The target is the phage gp6-like head-tail connector protein from Clostridium.

Target sequence: MKLNELNLEYVKKYLNVEHNLDDEKIQAHIDAAIKYAELSHGHEKDEDINSNDVLCELAMTIIQDLYDNGRITAT

Starting binder: PSEAERRAKREELVRLFTNLLKAHKAAKEPVPDDEAYFAFKFMQIIVRALTPDELATFKRDMERDFGIPVDEVRTEADMKRYLQELSQ

Co-folded model of the target and the binder:
Amino acid sequence: MKLNELNLEYVKKYLNVEHNLDDEKIQAHIDAAIKYAELSHGHEKDEDINSNDVLCELAMTIIQDLYDNGRITAT
Amino acid sequence: PSEAERRAKREELVRLFTNLLKAHKAAKEPVPDDEAYFAFKFMQIIVRALTPDELATFKRDMERDFGIPVDEVRTEADMKRYLQELSQ
């Protein structure tokens, strides 16, 4: 699974969220996780960030932690 | 997955975290609370994933290269403080 496939619909399925009440919050978490993933990827390699499956797994783990803890992220 | 593949994954986690620390050091800007939280959770993931020998190496490298005493980073606020010192 690639980092650019982390959209709202996919993430809601992963989080087992079947309602729409948190859509704006979840989208903010996705945007923040992508920004953080880009910072972690760095500038040392000419690697496509979307090809790094470890980074995508990390982003998803952080999104779940943000959602489970009720955090508000600014994007 | 083979042990070699699992080890490569653990090494990639450490590499990504190291890049994150380098980015904060280079930016020389205040560290937002959200980024300190992400860094704290990222480090917790690494600490849980590494073998005992890998963890010992990670702790030594973090203090030597970045001034971060991993065992003393107990909260998000601790992480924020060390990241802000790093970005000075």

All structures and outcomes described here were computed, and none was measured in an experiment.

## Design 1

R15->Y, A39->M and E76->H made predicted binding much weaker than that of the starting binder, the first reference. R15 had been near the like-charged target K45, A39 had no lasting contact, and E76 had formed a salt bridge with target R71. The variant could not be placed reliably on the target, leaving the cause unclear.

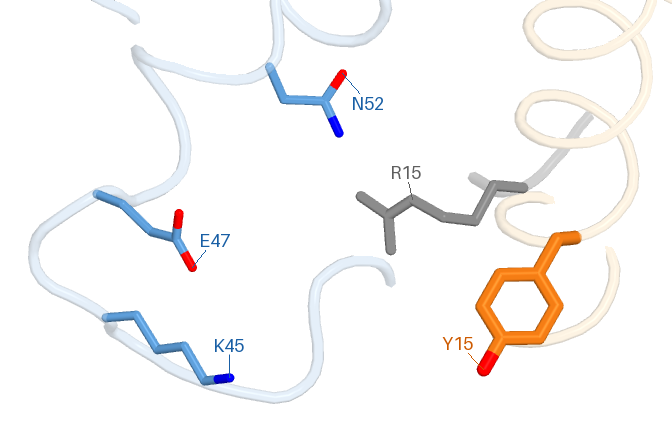
R15->Y is shown near target K45, E47 and N52, with the old side chain gray, the new one orange and target residues blue. Here and below, any dashes link polar atoms that lie close in one sampled model; the discussion ignores those that don't recur across predictions.

## Design 2

K22->R, H24->R and I45->T were together predicted to be neutral, and were not kept. Positions 22 and 24 made no lasting target contact with either side chain. In helix 2, I45 had rested against target T61, whereas the smaller, polar threonine only grazed target L58 and T61. Close packing there appeared dispensable.

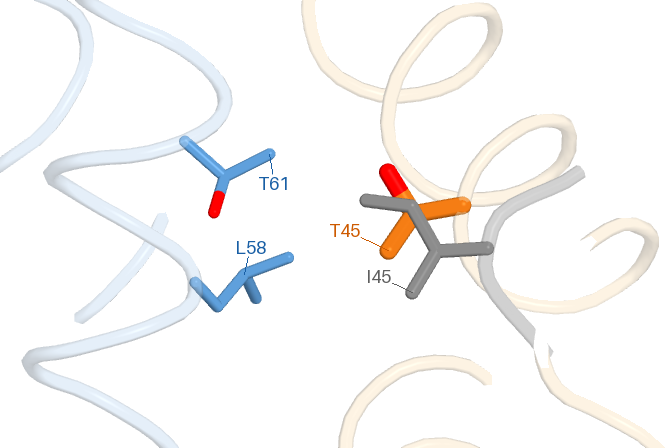
I45->T is shown with target L58 and T61.

## Design 3

The predicted effect of D34->Y and K41->E was negative. In helix 2, D34 had only brushed target A74, and the tyrosine settled against target A32. K41, however, had formed a salt bridge with target D65, and glutamate put a negative charge beside that aspartate. Repulsion plausibly outweighed the new packing.

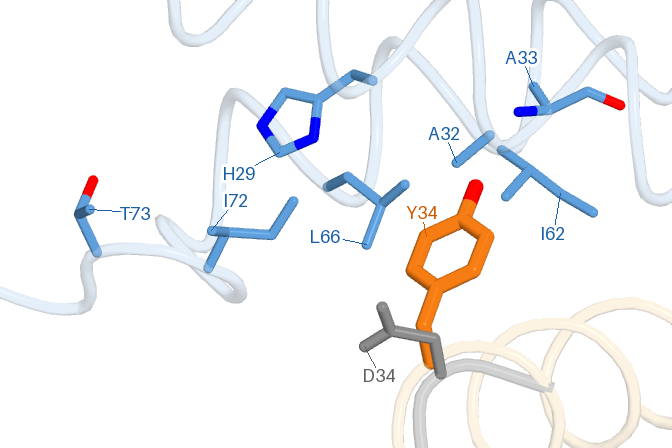
D34->Y is shown among target H29, A32, A33, I62 and L66.

## Design 4

With K9->R and E12->A, both in helix 1, the binder was inferior by the score. Arginine preserved the salt bridge to target E57 but lost the lysine's contact with target V54. Alanine still touched V54 but could not replace the hydrogen bond from E12 to target N52. Either loss may have mattered.

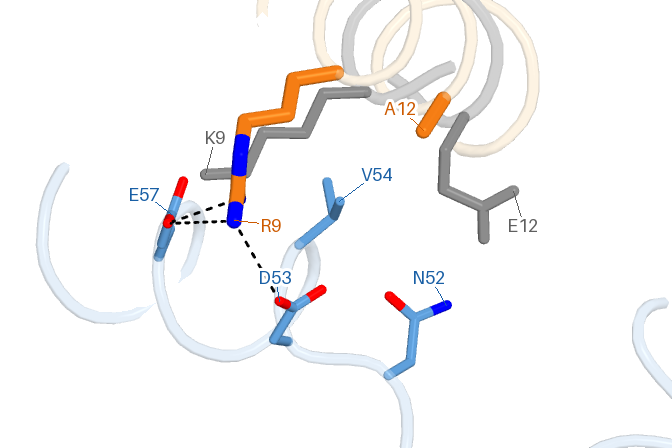
K9->R and E12->A are shown with target N52, D53, V54 and E57.

## Design 5

L20->N and K41->N were predicted to be deleterious. Position 20 moved from target L39 to target Y36 and S40, with a polar amide replacing a hydrophobic side chain. N41 lay against target I62 without the salt bridge to D65, and binder Y37 also lost its hydrogen bond to D65. Asparagine probably offered too little nonpolar surface to compensate.

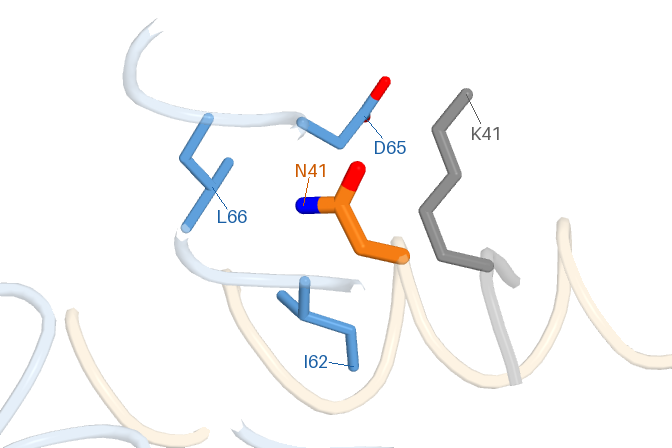
K41->N is shown beside target I62, D65 and L66.

## Design 6

Predicted binding was weaker after F38->L and F42->W in helix 2. Leucine retained the contacts of F38 with target Y36 and I62 and added L66. Tryptophan still met target L58, as F42 had, and also reached Y36 and S40. These broader contacts did not account for the decline, though the phenylalanines may have fitted the surface more closely.

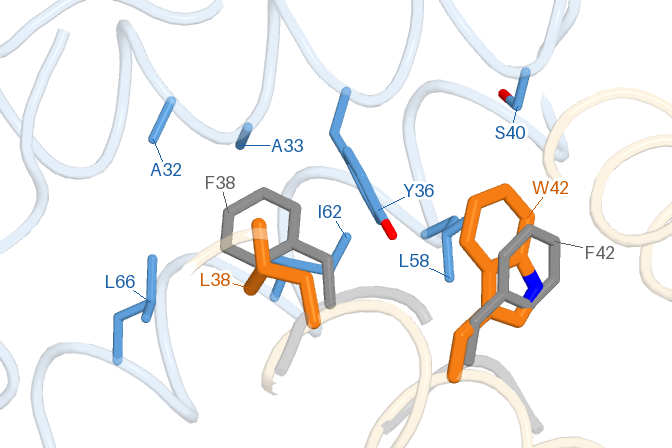
F38->L and F42->W are shown with target Y36, S40, L58, I62 and L66.

## Design 7

L16->A and K22->E had a strongly negative predicted effect, and no dependable complex emerged. L16, in helix 1, had nestled against target S40 and L55, while K22 had no lasting contact. Losing the leucine's hydrophobic bulk was the likelier cause, although the charge reversal could have contributed.

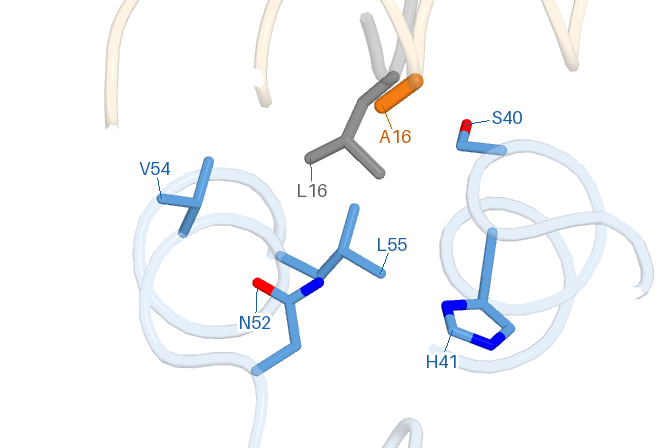
L16->A is shown near target S40, H41, V54 and L55.

## Design 8

The combination of L13->G, L16->M and A23->M was far inferior by the score, with an uncertain binding position. L13 had covered target V54, L16 had met target S40 and L55, and A23 had just grazed target L39. Glycine removes the side chain and tends to destabilize helices, while flexible methionine may not have reproduced leucine's fit.

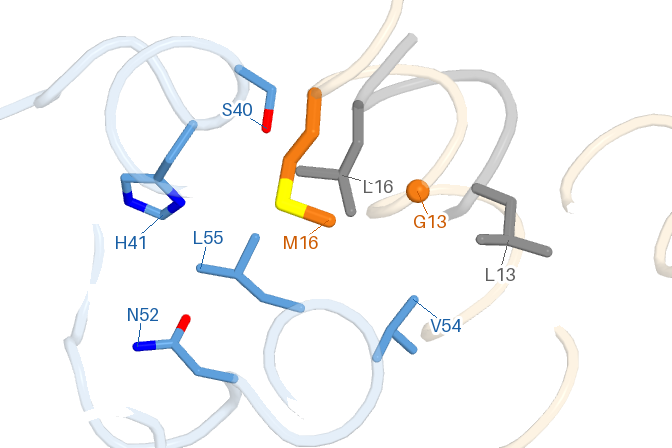
L16->M and L13->G are shown with target S40, V54 and L55.

## Design 9

Y37->K and K41->V made predicted binding stronger, and this design became the reference. Y37 had hydrogen-bonded to target D65 and leaned on L66 and R71, of which lysine kept only L66. V41 gave up the salt bridge but sat against target I62 and D65. Binder F42 also reached I62, and binder N19 and L20 closed on target S40, while binder E76 lost its salt bridge to R71. Nonpolar packing around I62 may have been worth more than the lost polar bonds, though neither change was tested alone.

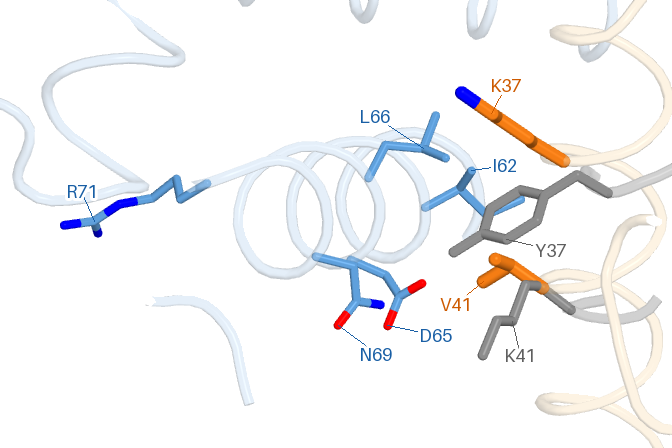
Y37->K and K41->V are shown with target I62, D65, L66 and R71.

## Design 10

K9->A, E12->Q and F42->V were predicted to be very harmful, and the binder's placement became unreliable. In the reference, K9 and E12 touched target V54, E12 hydrogen-bonded to target N52, and F42 covered target L58 and I62. Shortening two side chains probably exposed hydrophobic surface, overwhelming any benefit from removing the charge of E12 near target E47.

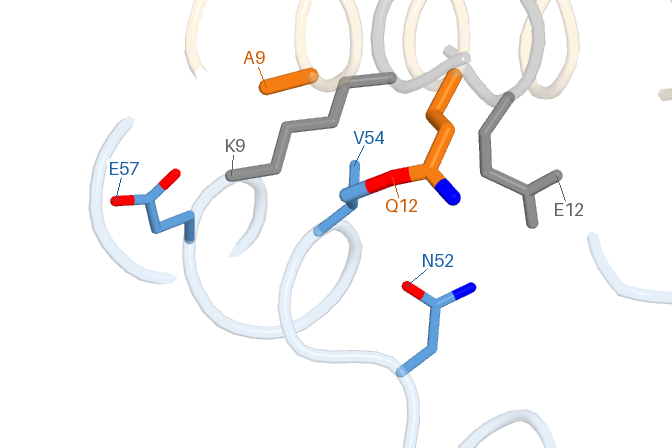
E12->Q and K9->A are shown with target N52, V54 and E57.

## Design 11

Predicted binding was far weaker with K9->E, L16->R and I45->P, which yielded no trustworthy complex. Each change carried a chemical risk. Glutamate put negative charge by target V54 and the acidic E57, and arginine brought charge to the leucine's site on target L55. Proline could have distorted helix 2 where I45 had met target T61 and I62.

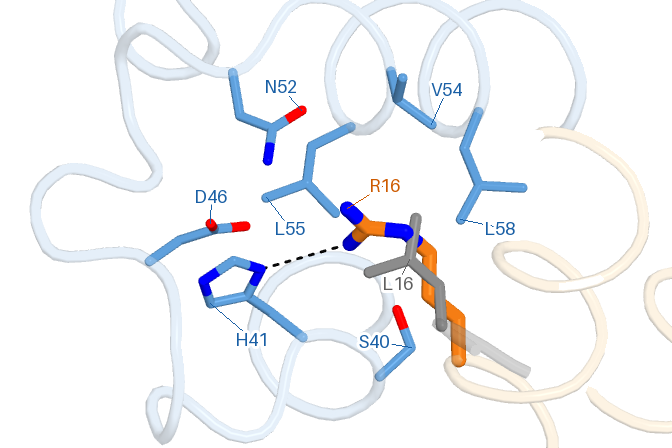
L16->R is shown among target S40, H41, D46, L55 and L58.

## Design 12

I45->Q and A49->E, both in helix 2, were predicted to be harmful. Glutamine kept the isoleucine's contact with target T61 but lost I62, and position 49 made no lasting contact before or after. The lost packing or the added negative charge near an acidic target might have been responsible, but the two could not be separated.

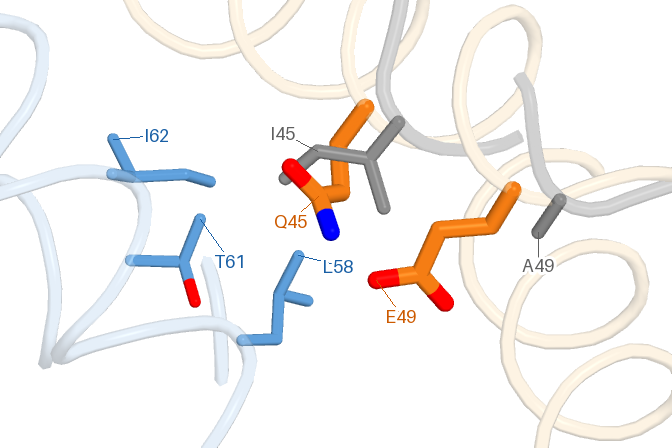
I45->Q and A49->E are shown with target L58, T61 and I62.

## Design 13

K9->R, H24->V and E85->R produced a binder that was superior by the score and became the new reference. K9 had only rested on target V54, whereas arginine kept that contact and formed salt bridges with target D53 and E57. Its broad, positively charged tip suits such neighboring acids. Positions 24 and 85 remained out of contact, although indirect effects were possible. Unlike in design 4, R9 was accompanied by E12, suggesting that E12->A had been the liability there.

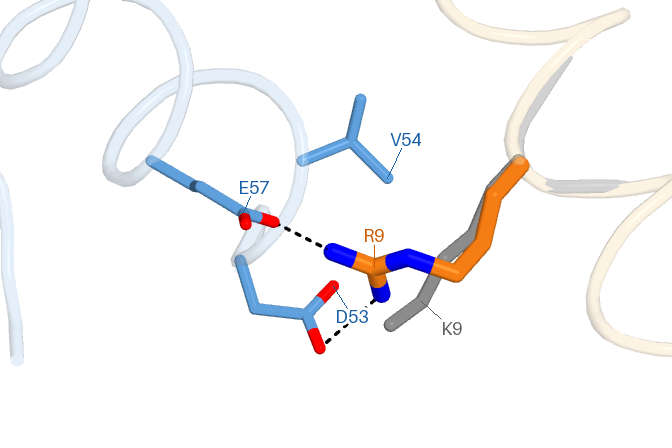
K9->R is shown with target D53, V54 and E57.

## Design 14

L16->F, N19->D and V41->A were predicted to be strongly deleterious, and the binding arrangement was left in doubt. Phenylalanine may have crowded the leucine's site at target S40 and L55. Aspartate lacks the amide with which N19 could donate a hydrogen bond to the S40 backbone, and alanine offered less surface than V41 had against target I62 and D65.

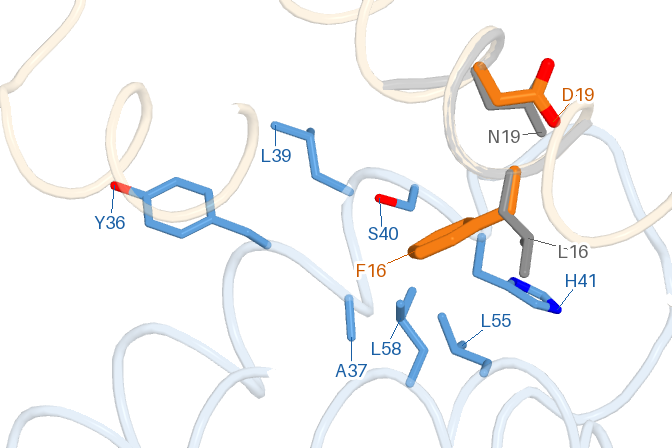
L16->F and N19->D are shown near target L39, S40, H41 and L55, with the variant laid onto the earlier design's pose.

## Design 15

For E12->N, D34->Y and E35->R, the predicted effect was sharply negative, with no reliable model of the complex. E12 had hydrogen-bonded to target N52, which the shorter asparagine might not reach. In this reference, D34 hydrogen-bonded to target Y36 and E35 lay against it, so a bulky ring and a reversed charge may have disrupted that patch.

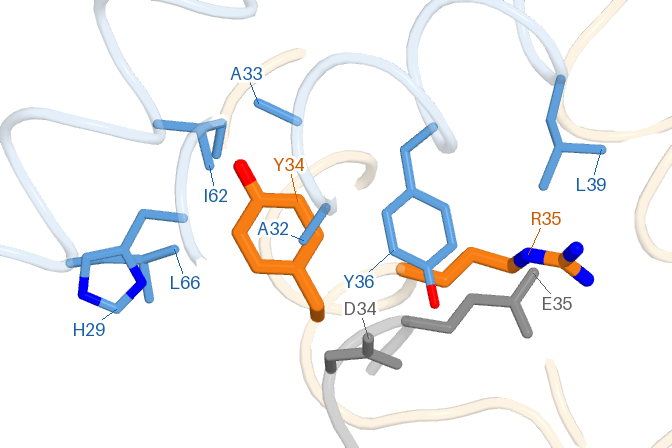
D34->Y and E35->R are shown near target A32, Y36 and L39.

## Design 16

I45->Q, E76->A and Q84->N were predicted to be beneficial and were carried forward. I45 had touched target L58, T61 and I62, while glutamine met only L58. Positions 76 and 84, in helix 4, had no lasting contact before or after. Binder E35 gained a hydrogen bond to target Y36, but the contacts at the changed positions did not explain the gain. Since I45->Q also appeared in the inferior design 12, its effect probably depended on context.

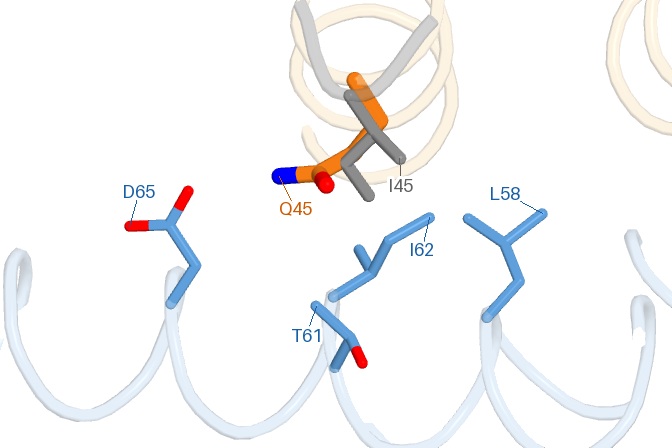
I45->Q is shown with target L58, T61, I62 and D65.

## What the predictions favor

Design 16 was the best overall, with predicted binding far stronger than at the start and a confidently modelled interface. It carried K9->R, H24->V, Y37->K, K41->V, I45->Q, E76->A, Q84->N and E85->R.

Final binder: PSEAERRARREELVRLFTNLLKAVKAAKEPVPDDEAKFAFVFMQQIVRALTPDELATFKRDMERDFGIPVDEVRTAADMKRYLNRLSQ

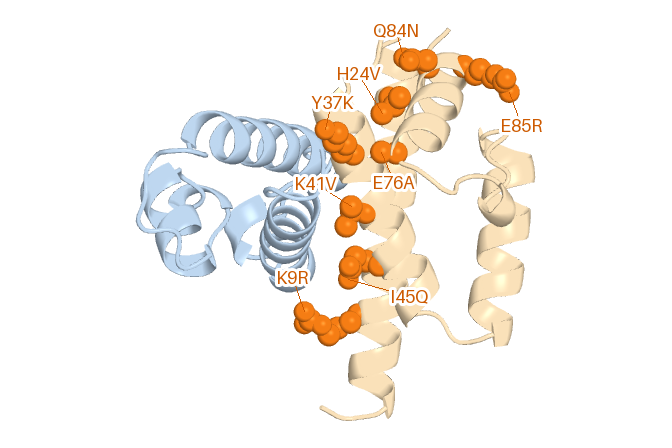
The whole final complex is shown with the target pale blue, the binder pale orange and side chains that differ from the start as orange spheres.

The predictions favor a hydrophobic center with well-matched polar edges, although changes always came in groups and single-position preferences remain inferences. On helix 1, they favor leucines at 13, 16 and 20, covering target V54, L58, L55, S40 and L39. Beside these, they favor arginine at 9 for target E57, glutamate at 12 for target N52, and asparagine at 19 for the backbone of target S40.

On helix 2, they favor phenylalanines at 38 and 42 against target Y36, L58 and I62, and a compact, nonpolar valine at 41 against target I62, D65 and L66. Glutamate at 35 supplies a salt bridge to target K35 and a hydrogen bond to target Y36. Position 45 can accept a polar side chain in some combinations.

The predictions argue against replacing binder L16, since every design that did so fared far worse. They also disfavor shrinking the central hydrophobic side chains, placing acids opposite target E57 or D65, and putting glycine or proline into the binding helices.